Mutating a nanobody against a MarR family regulator

The surface covered by this nanobody lies on a MarR family DNA-binding transcriptional regulator from Burkholderiaceae. It is formed mostly by helices and their adjoining loops, and it mixes hydrophobic leucines with glutamate, lysine and glutamine side chains.

Target sequence: MSTKPTADNINDDLVGQVDQSELLDLLGYNVRRAYLVIQAHFDMQMEKLEVRQADFAVLSTLRRNPGINQKSLAEALAIAPPNLATLLDRLESAGLLARQRSTGDKRIQLVSLTPQGTKLHTQAVKAARKADEAAVHRLSSDERDQLRLLLSKIFQD

Starting nanobody sequence: EVQLLESGGGEVQPGGSLRLSCAASGFTGDDDLMSWYRQAPGKQREWVSTIDEDGNTAYAESVKGRFTISRDNAKNTLYLQMSSLRAEDTAVYYCARIDEDDDIITISGVPTVWGQGTLVTVKP

Modelled complex:
């Protein structure tokens, strides 16, 4: 007959053997766990630049869409308009972007990078690529391409 | 070593004009950004305008159409022509230089080389 486990025996076993199989069977939980790793590498590489995810998203979108209106920028990034306005105020005060009112409709603000904003974006892209490569180093080039495609099927139309 | 010296500040009536200058010495590179920043009493420093080595310019919304930045590379001098001045333009104005090759730009945006500032006061 088996021996009774002791309290010390059970506790030692549980530390090494926490059963997460139900969570790990869910795609959403796996995406969350992968995101946490990717985010940690991003934060590490961006530390000297002080760039956060939202900052990088704004800089990258402005680099590709100079003169985008502020409403379209908020929609594209899924950022609440008051929160985007606060972020843009900070970036403009630092000299990283400029805003101007549309000549056709003065309620519309257009946004573009300044020269120093473009330089920060260039530095941040290099840091982001290094972070991505480190985070997903166990994936082949083909696996990275397929993962990006599969993830996009979930959130794009 | 690079040194920046601002001049041209003073008192002016609303609607008036001033021209600020920033003399740079010890200037060693061609790849740079030069900027004007300002700080009003009790407020954080804010960006005013930037010019790059190629003459491309950018302006904060609050000064666009009223201020013009320019540079004279032969004299190593940065200028800010201010017109249609308003009470909210009252501040200490700082010249700043960013070496594109050597300097790291952060979200704070703080350049590593600054002048001492020149005070602009727009009378009520």
């Amino acid at each position: 007959m088996s021996t009774k486990p002791t309290a010390d025996n059970i506790n030692d076993d549980l530390v090494g053997q926490v059963d997460q199989s139900e969570l790990l069977d869910l795609l959403g939980y796996n995406v969350r766990r992968a995101y946490l790793v990717i985010q940690a590498h991003f934060d590490m590489q961006m530390e000297k630049l002080e760039v956060r995810q939202a900052d990088f998203a704004v800089l990258s979108t402005l680099r590709r869409n100079p003169g985008i209106n502020q409403k379209s920028l908020a929609e594209a990034l899924a950022i609440a308009p008051p929160n985007l306005a606060t972020l843009l105020d900070r970036l403009e005060s630092a000299g990283l972007l400029a805003r101007q009112r549309s000549t056709g409709d003065k309620r519309i603000q257009l946004v573009s990078l300044t020269p120093q904003g473009t330089k920060l974006h260039t530095q941040a892209v290099k840091a982001a690529r290094k972070a991505d490569e480190a985070a997903v180093h166990r994936l082949s080039s083909d696996e990275r391409d397929q993962l990006r495609l599969l993830l996009s099927k979930i959130f794009q139309d | 070593e690079v040194q920046l010296l601002e001049s041209g500040g003073g008192e002016v009536q609303p609607g008036g004009s001033l021209r600020l200058s920033c003399a740079a010495s010890g200037f060693t590179g061609d790849d740079d950004l030069m900027s004007w920043y300002r700080q009003a009493p009790g407020k954080q420093r804010e960006w005013v305008s930037t010019i790059d080595e190629d003459g491309n310019t950018a302006y904060a919304e609050s000064v666009k159409g009223r201020f013009t930045i320019s540079r004279d590379n032969a004299k190593n001098t940065l200028y800010l022509q201010m017109s249609s001045l308003r009470a909210e333009d009252t501040a200490v104005y700082y010249c700043a230089r960013i070496d594109e090759d050597d300097d790291i730009i952060t979200i704070s945006g703080v350049p590593t080389v600054w002048g001492q500032g020149t005070l602009v006061t727009v009378k009520p």

All structures and binding outcomes described here were computed, and none was measured. Residues are numbered sequentially along each chain, not by an antibody scheme.

At the start, the nanobody's framework residue Trp47 lay against target Glu92, Gly95, Ala98 and Thr114. CDR1 met target Pro115 and Gln116, while CDR3 stretched from target Lys119 and Gln123 across to Leu49, Glu50 and Leu96. Each step mutated the template, meaning the best nanobody design so far, and was compared with it.

Step 1. L33I changed a CDR1 leucine that rested on target Pro115 and Gln116. The predicted effect was positive, and the mutant became the template. Ile33 kept both contacts and reached target Lys119, which also gained packing from binder Ile98 and a backbone hydrogen bond from binder Asp103. Branching closer to the backbone may have helped the neighboring loops settle against this helix.

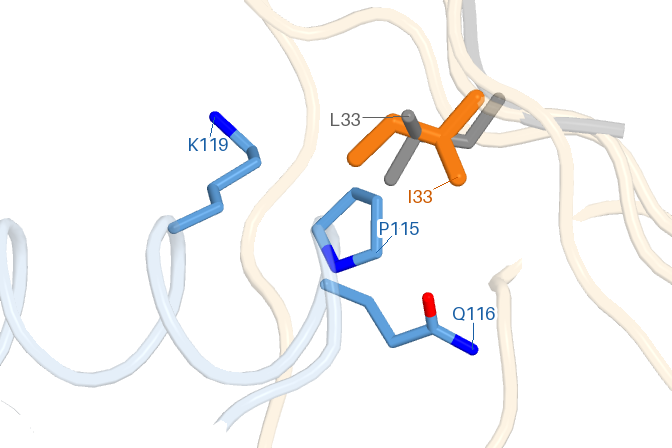
L33I beside target Pro115, Gln116 and Lys119, with the old side chain in gray, the new one in orange and target residues in blue. Throughout, dashed lines are the polar contacts of just the one model drawn; the description keeps to bonds found in a majority of the models.

Step 2. S108P replaced a CDR3 serine that hydrogen-bonded to target Glu50. Its predicted effect was strongly negative. Pro108 lay against target Gln123 instead, and binder Thr106 and Ile107 stopped packing against Glu50. Proline has neither a hydroxyl nor a backbone NH to offer a carboxylate, which probably cost the loop an anchor.

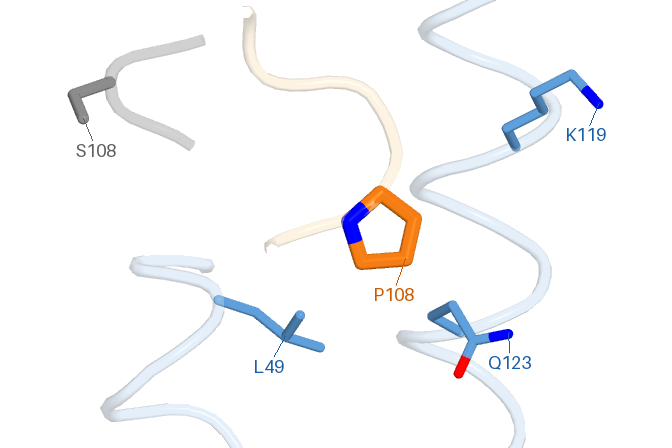
S108P with target Leu49, Lys119 and Gln123, the old binder laid onto the new pose.

Step 3. I107V shortened a residue that shared a backbone hydrogen bond with target Leu49 and touched Glu50, Val51, Asp55, Leu91 and Leu96. The predicted effect was neutral, so the template kept isoleucine. Valine preserved the hydrogen bond but no longer reached Asp55 or Leu91. The remaining packing was apparently enough.

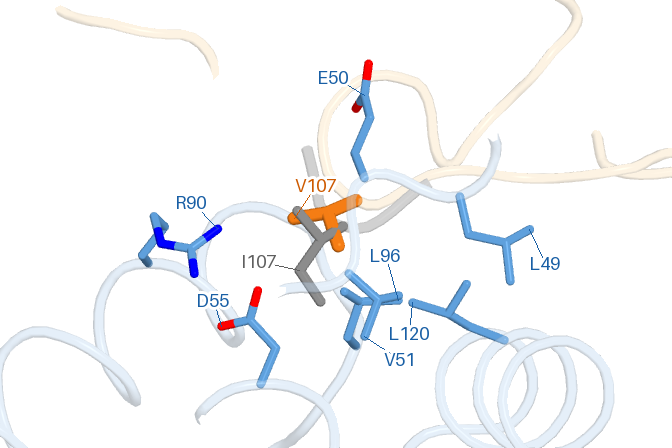
I107V among target Leu49, Glu50, Val51, Asp55 and Leu96.

Step 4. G109V added a side chain where glycine had only grazed target Ala94. Here the predicted effect was negative. Val109 found no lasting partner, while binder Ile105 lost its packing with target Gln116, and binder Ile107 with target Glu50. The loop's shape may depend on glycine's backbone freedom.

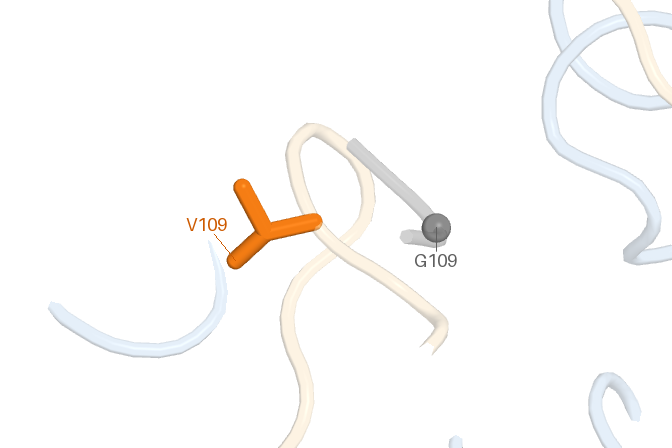
G109V with the old binder laid onto the new pose and no target residue close enough to draw.

Step 5. T106D put an acid in place of a threonine lying against target Leu49 and Glu50. The mutation had a negative predicted effect. Asp106 still touched Leu49, but its charge now sat close to that of Glu50, making repulsion the likely cause.

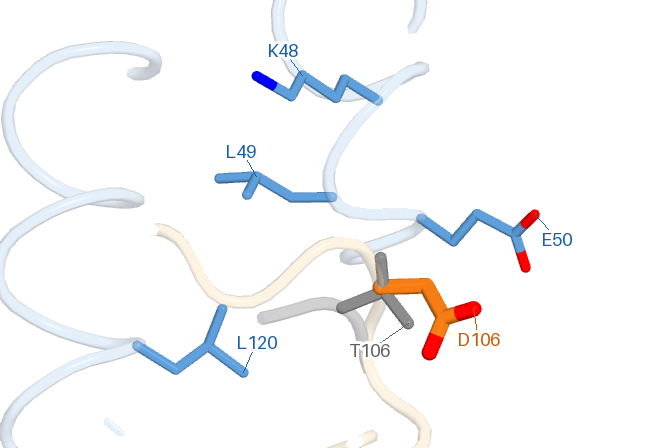
T106D near target Lys48, Leu49, Glu50 and Leu120.

Step 6. I33V and I104V trimmed two isoleucines, the first touching target Pro115, Gln116 and Lys119, the second just brushing Leu49 and Gln123. Together they had a negative predicted effect. Val33 retained only Pro115, Val104 stayed peripheral, and binder Glu100 and Asp103 lost their backbone hydrogen bonds to Lys119. Shorter reach at position 33 is a plausible cause, although neither mutation was tested alone.

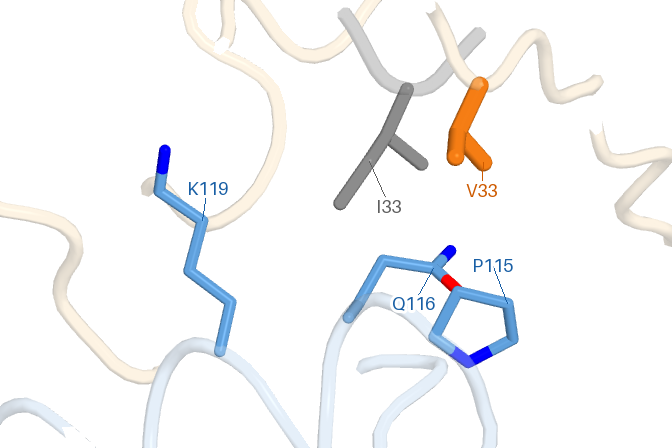
I33V beside target Pro115, Gln116 and Lys119.

Step 7. G29L in CDR1 and D102S in CDR3 altered residues with no consistent target contact. The predicted effect was negligible, and neither was kept. Leu29 remained off the interface, Ser102 only skimmed target Lys119, and binder Ile33 lost contact with target Gln116. Both mutated positions were probably too remote to contribute much.

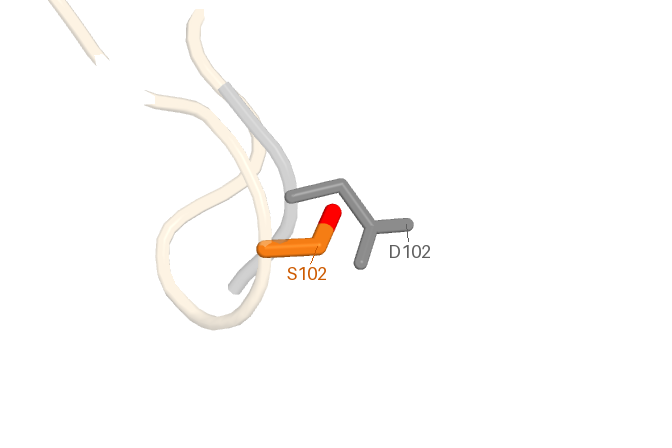
D102S, with no target residue close enough to draw.

Step 8. I107L moved the branch point of the isoleucine that touched target Glu50, Val51, Asp55, Leu91 and Leu96. With a neutral predicted effect, it left the template unchanged. Leucine held all these contacts except Val51 and kept the backbone bond to target Leu49, suggesting that exact shape mattered little here.

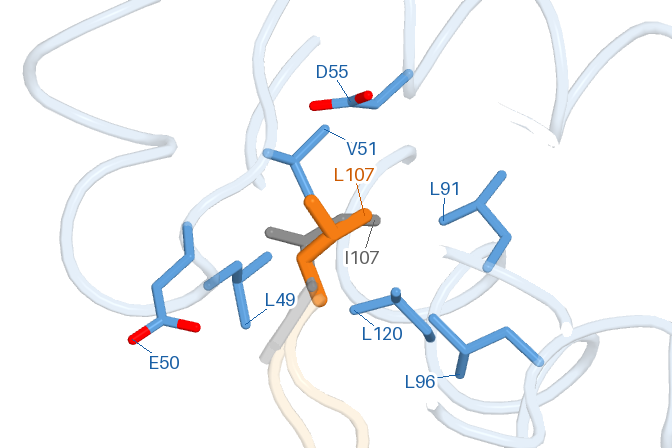
I107L among target Leu49, Glu50, Val51, Asp55, Leu91 and Leu96.

Step 9. D103E came with I105L. Binder Asp103 had made a backbone hydrogen bond to target Lys119, while binder Ile105 touched target Gln116 and Lys119 and made a backbone bond to Gln123. The pair's predicted effect was neutral, and it was set aside. Glu103 lost its bond, while Leu105 kept its own and traded Gln116 for packing against target Leu120 and Gln123. Gains and losses may have balanced.

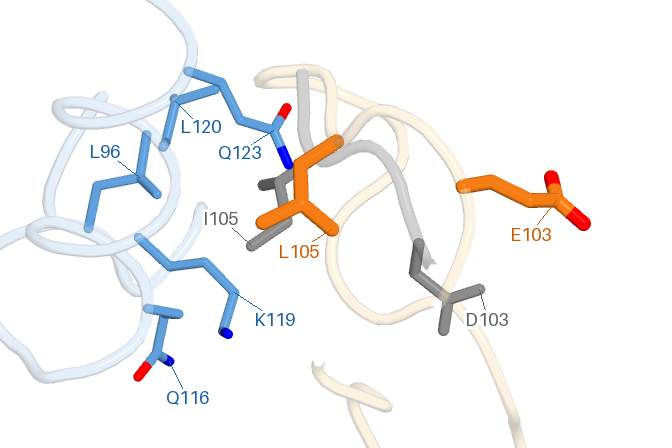
I105L and D103E with target Leu96, Gln116, Lys119, Leu120 and Gln123.

Step 10. T106D and I107F changed two neighbors that both contacted target Leu49 and Glu50. A large negative effect was predicted. Asp106 again sat near the like charge of Glu50, and Phe107 kept target Leu91 and Leu96 but lost Val51 and Asp55. The penalty exceeded that of T106D alone, so the ring may have been hard to accommodate beside an already unfavorable aspartate.

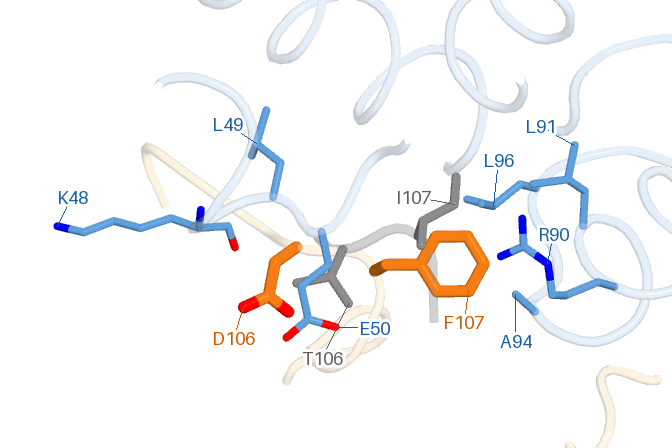
I107F and T106D with target Leu49, Glu50, Arg90, Leu91, Ala94 and Leu96.

Step 11. D99E lengthened a CDR3 acid that scarcely reached target Lys119. The predicted effect proved negative. Glu99 was just as marginal, but binder Ile33 lost target Gln116, and the backbone bond of binder Asp103 moved from target Lys119 to Gln123. Other packing was gained, so the contacts do not clearly explain the result.

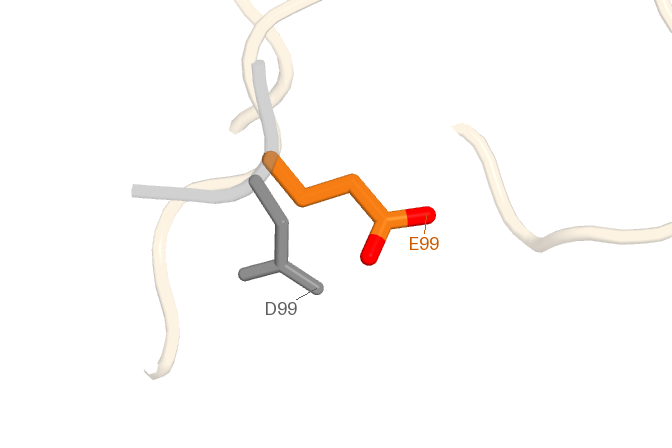
D99E, with no target residue near enough to be shown.

Step 12. I107R brought a positive charge to the position that packed against target Val51, Leu91 and Leu96 as well as acidic Glu50 and Asp55. The predicted effect was strongly negative. Arg107 formed a salt bridge with Glu50 but gave up the other four partners and the backbone bond to target Leu49. One ion pair probably could not repay the loss of hydrophobic packing.

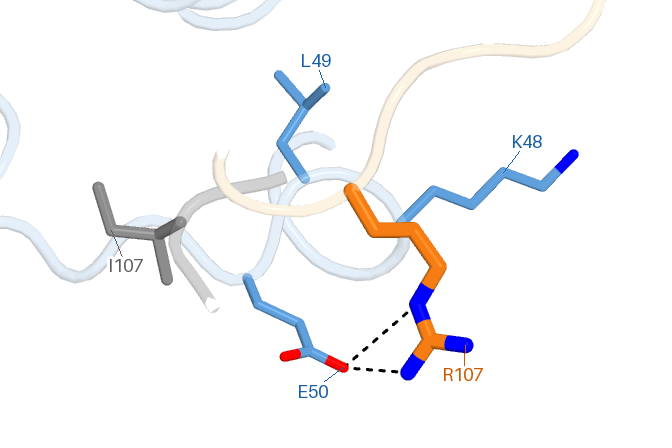
I107R with target Lys48, Leu49 and Glu50, the old binder laid onto the new pose.

Step 13. D103Q and I104R replaced the aspartate bonded to target Lys119 and the isoleucine brushing target Leu49 and Gln123. Their predicted effect was neutral, and the template stood. Both new residues only grazed Gln123. Binder Ile105 lost its bond to Gln123 while binder Val110 gained target Leu96 and Gln116, perhaps an even exchange.

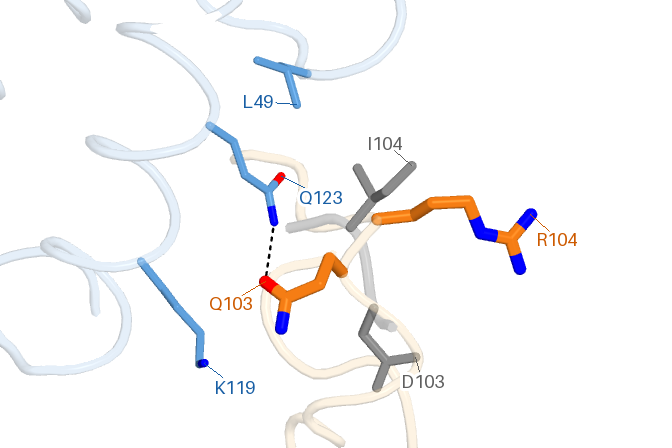
D103Q and I104R near target Leu49, Lys119 and Gln123.

Step 14. I98L altered a residue resting on target Lys119, and I107P the one whose backbone bonded to target Leu49. The predicted effect was again neutral, and neither was carried forward. Leu98 only brushed target Gln116. Pro107 lost the backbone bond but packed against target Glu50, Val51, Leu91, Leu96 and Leu120. Set beside the arginine result, this suggests that hydrophobic contact mattered more here than the hydrogen bond.

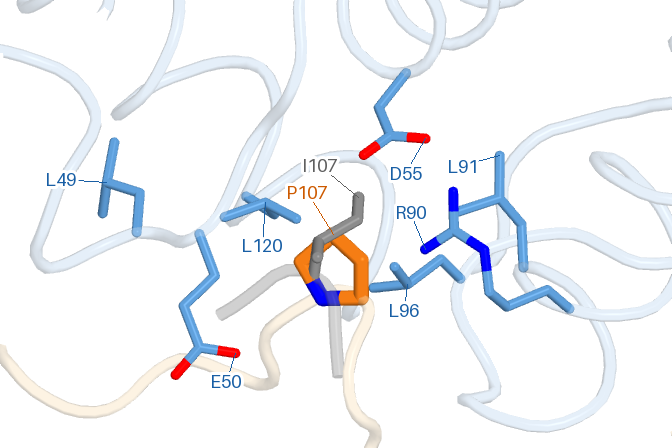
I107P among target Leu49, Glu50, Leu91, Leu96 and Leu120.

Step 15. V110L and P111G changed adjacent CDR3 residues, neither in stable contact with the target. The predicted effect was positive, and both entered the template. Leu110 now lay against target Ala94, Gly95 and Leu96, while Gly111 stayed clear of the surface. Leucine's extra length may have supplied the reach and glycine the flexibility, but their contributions were not separated.

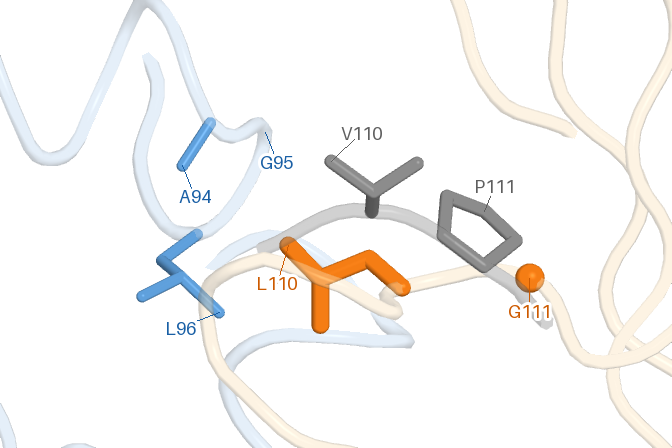
V110L and P111G beside target Ala94, Gly95 and Leu96.

Step 16. I107F was made alone on the new template, where Ile107 touched target Glu50, Val51, Asp55 and Leu96. Its predicted effect was neutral, so isoleucine stayed. Phe107 exchanged Val51 and Asp55 for target Arg90, Leu91 and Ala94, while binder Glu61 lost a salt bridge to target Arg101. Any cost of the ring in step 10 therefore seems to have depended on Asp106 or on the earlier template.

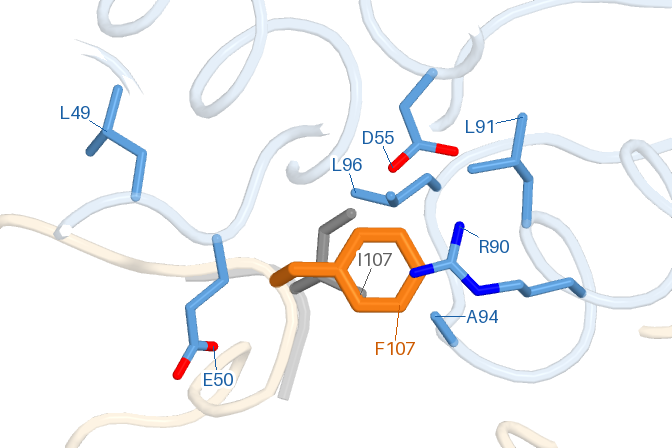
I107F among target Glu50, Asp55, Arg90, Leu91, Ala94 and Leu96.

The best design was the template from step 15, carrying L33I, V110L and P111G. Relative to the start, their combined predicted effect was strongly positive, although the modelled interface was only moderately confident.

Final nanobody sequence: EVQLLESGGGEVQPGGSLRLSCAASGFTGDDDIMSWYRQAPGKQREWVSTIDEDGNTAYAESVKGRFTISRDNAKNTLYLQMSSLRAEDTAVYYCARIDEDDDIITISGLGTVWGQGTLVTVKP

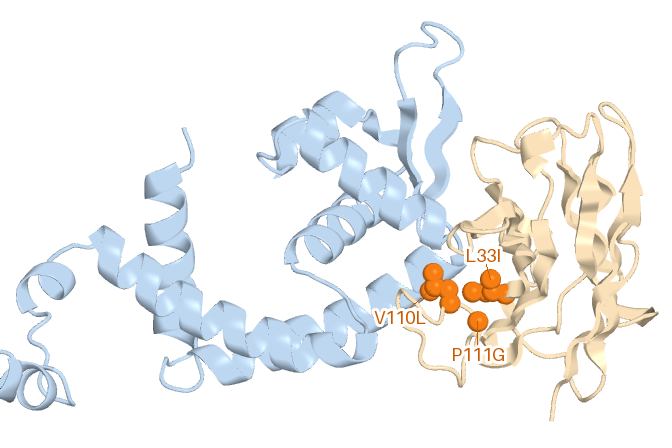
The final complex, with the target in pale blue, the binder in pale orange and side chains that differ from the start as orange spheres.

Against this target, the predictions favor hydrophobic packing supported by a few hydrogen bonds. They prefer isoleucine at binder position 33, against target Pro115 and Gln116, and the binder pair Leu110 and Gly111, with the leucine covering target Ala94 to Leu96. Position 107 accepts several hydrophobic shapes near target Leu96, though none outperformed isoleucine, and an aliphatic residue at 105 suits the helix bearing target Lys119. Beside target Glu50, the small hydroxyl side chains of binder Thr106 and Ser108 are favored. Framework Tyr37, Trp47, Thr50 and Glu61 also carry the modelled interface but were never varied.

The predictions argue against aspartate at binder position 106, arginine at 107 and proline at 108. They also favor keeping binder Gly109 and Asp99, where the mutations tried were costly even though these residues hardly touched the target.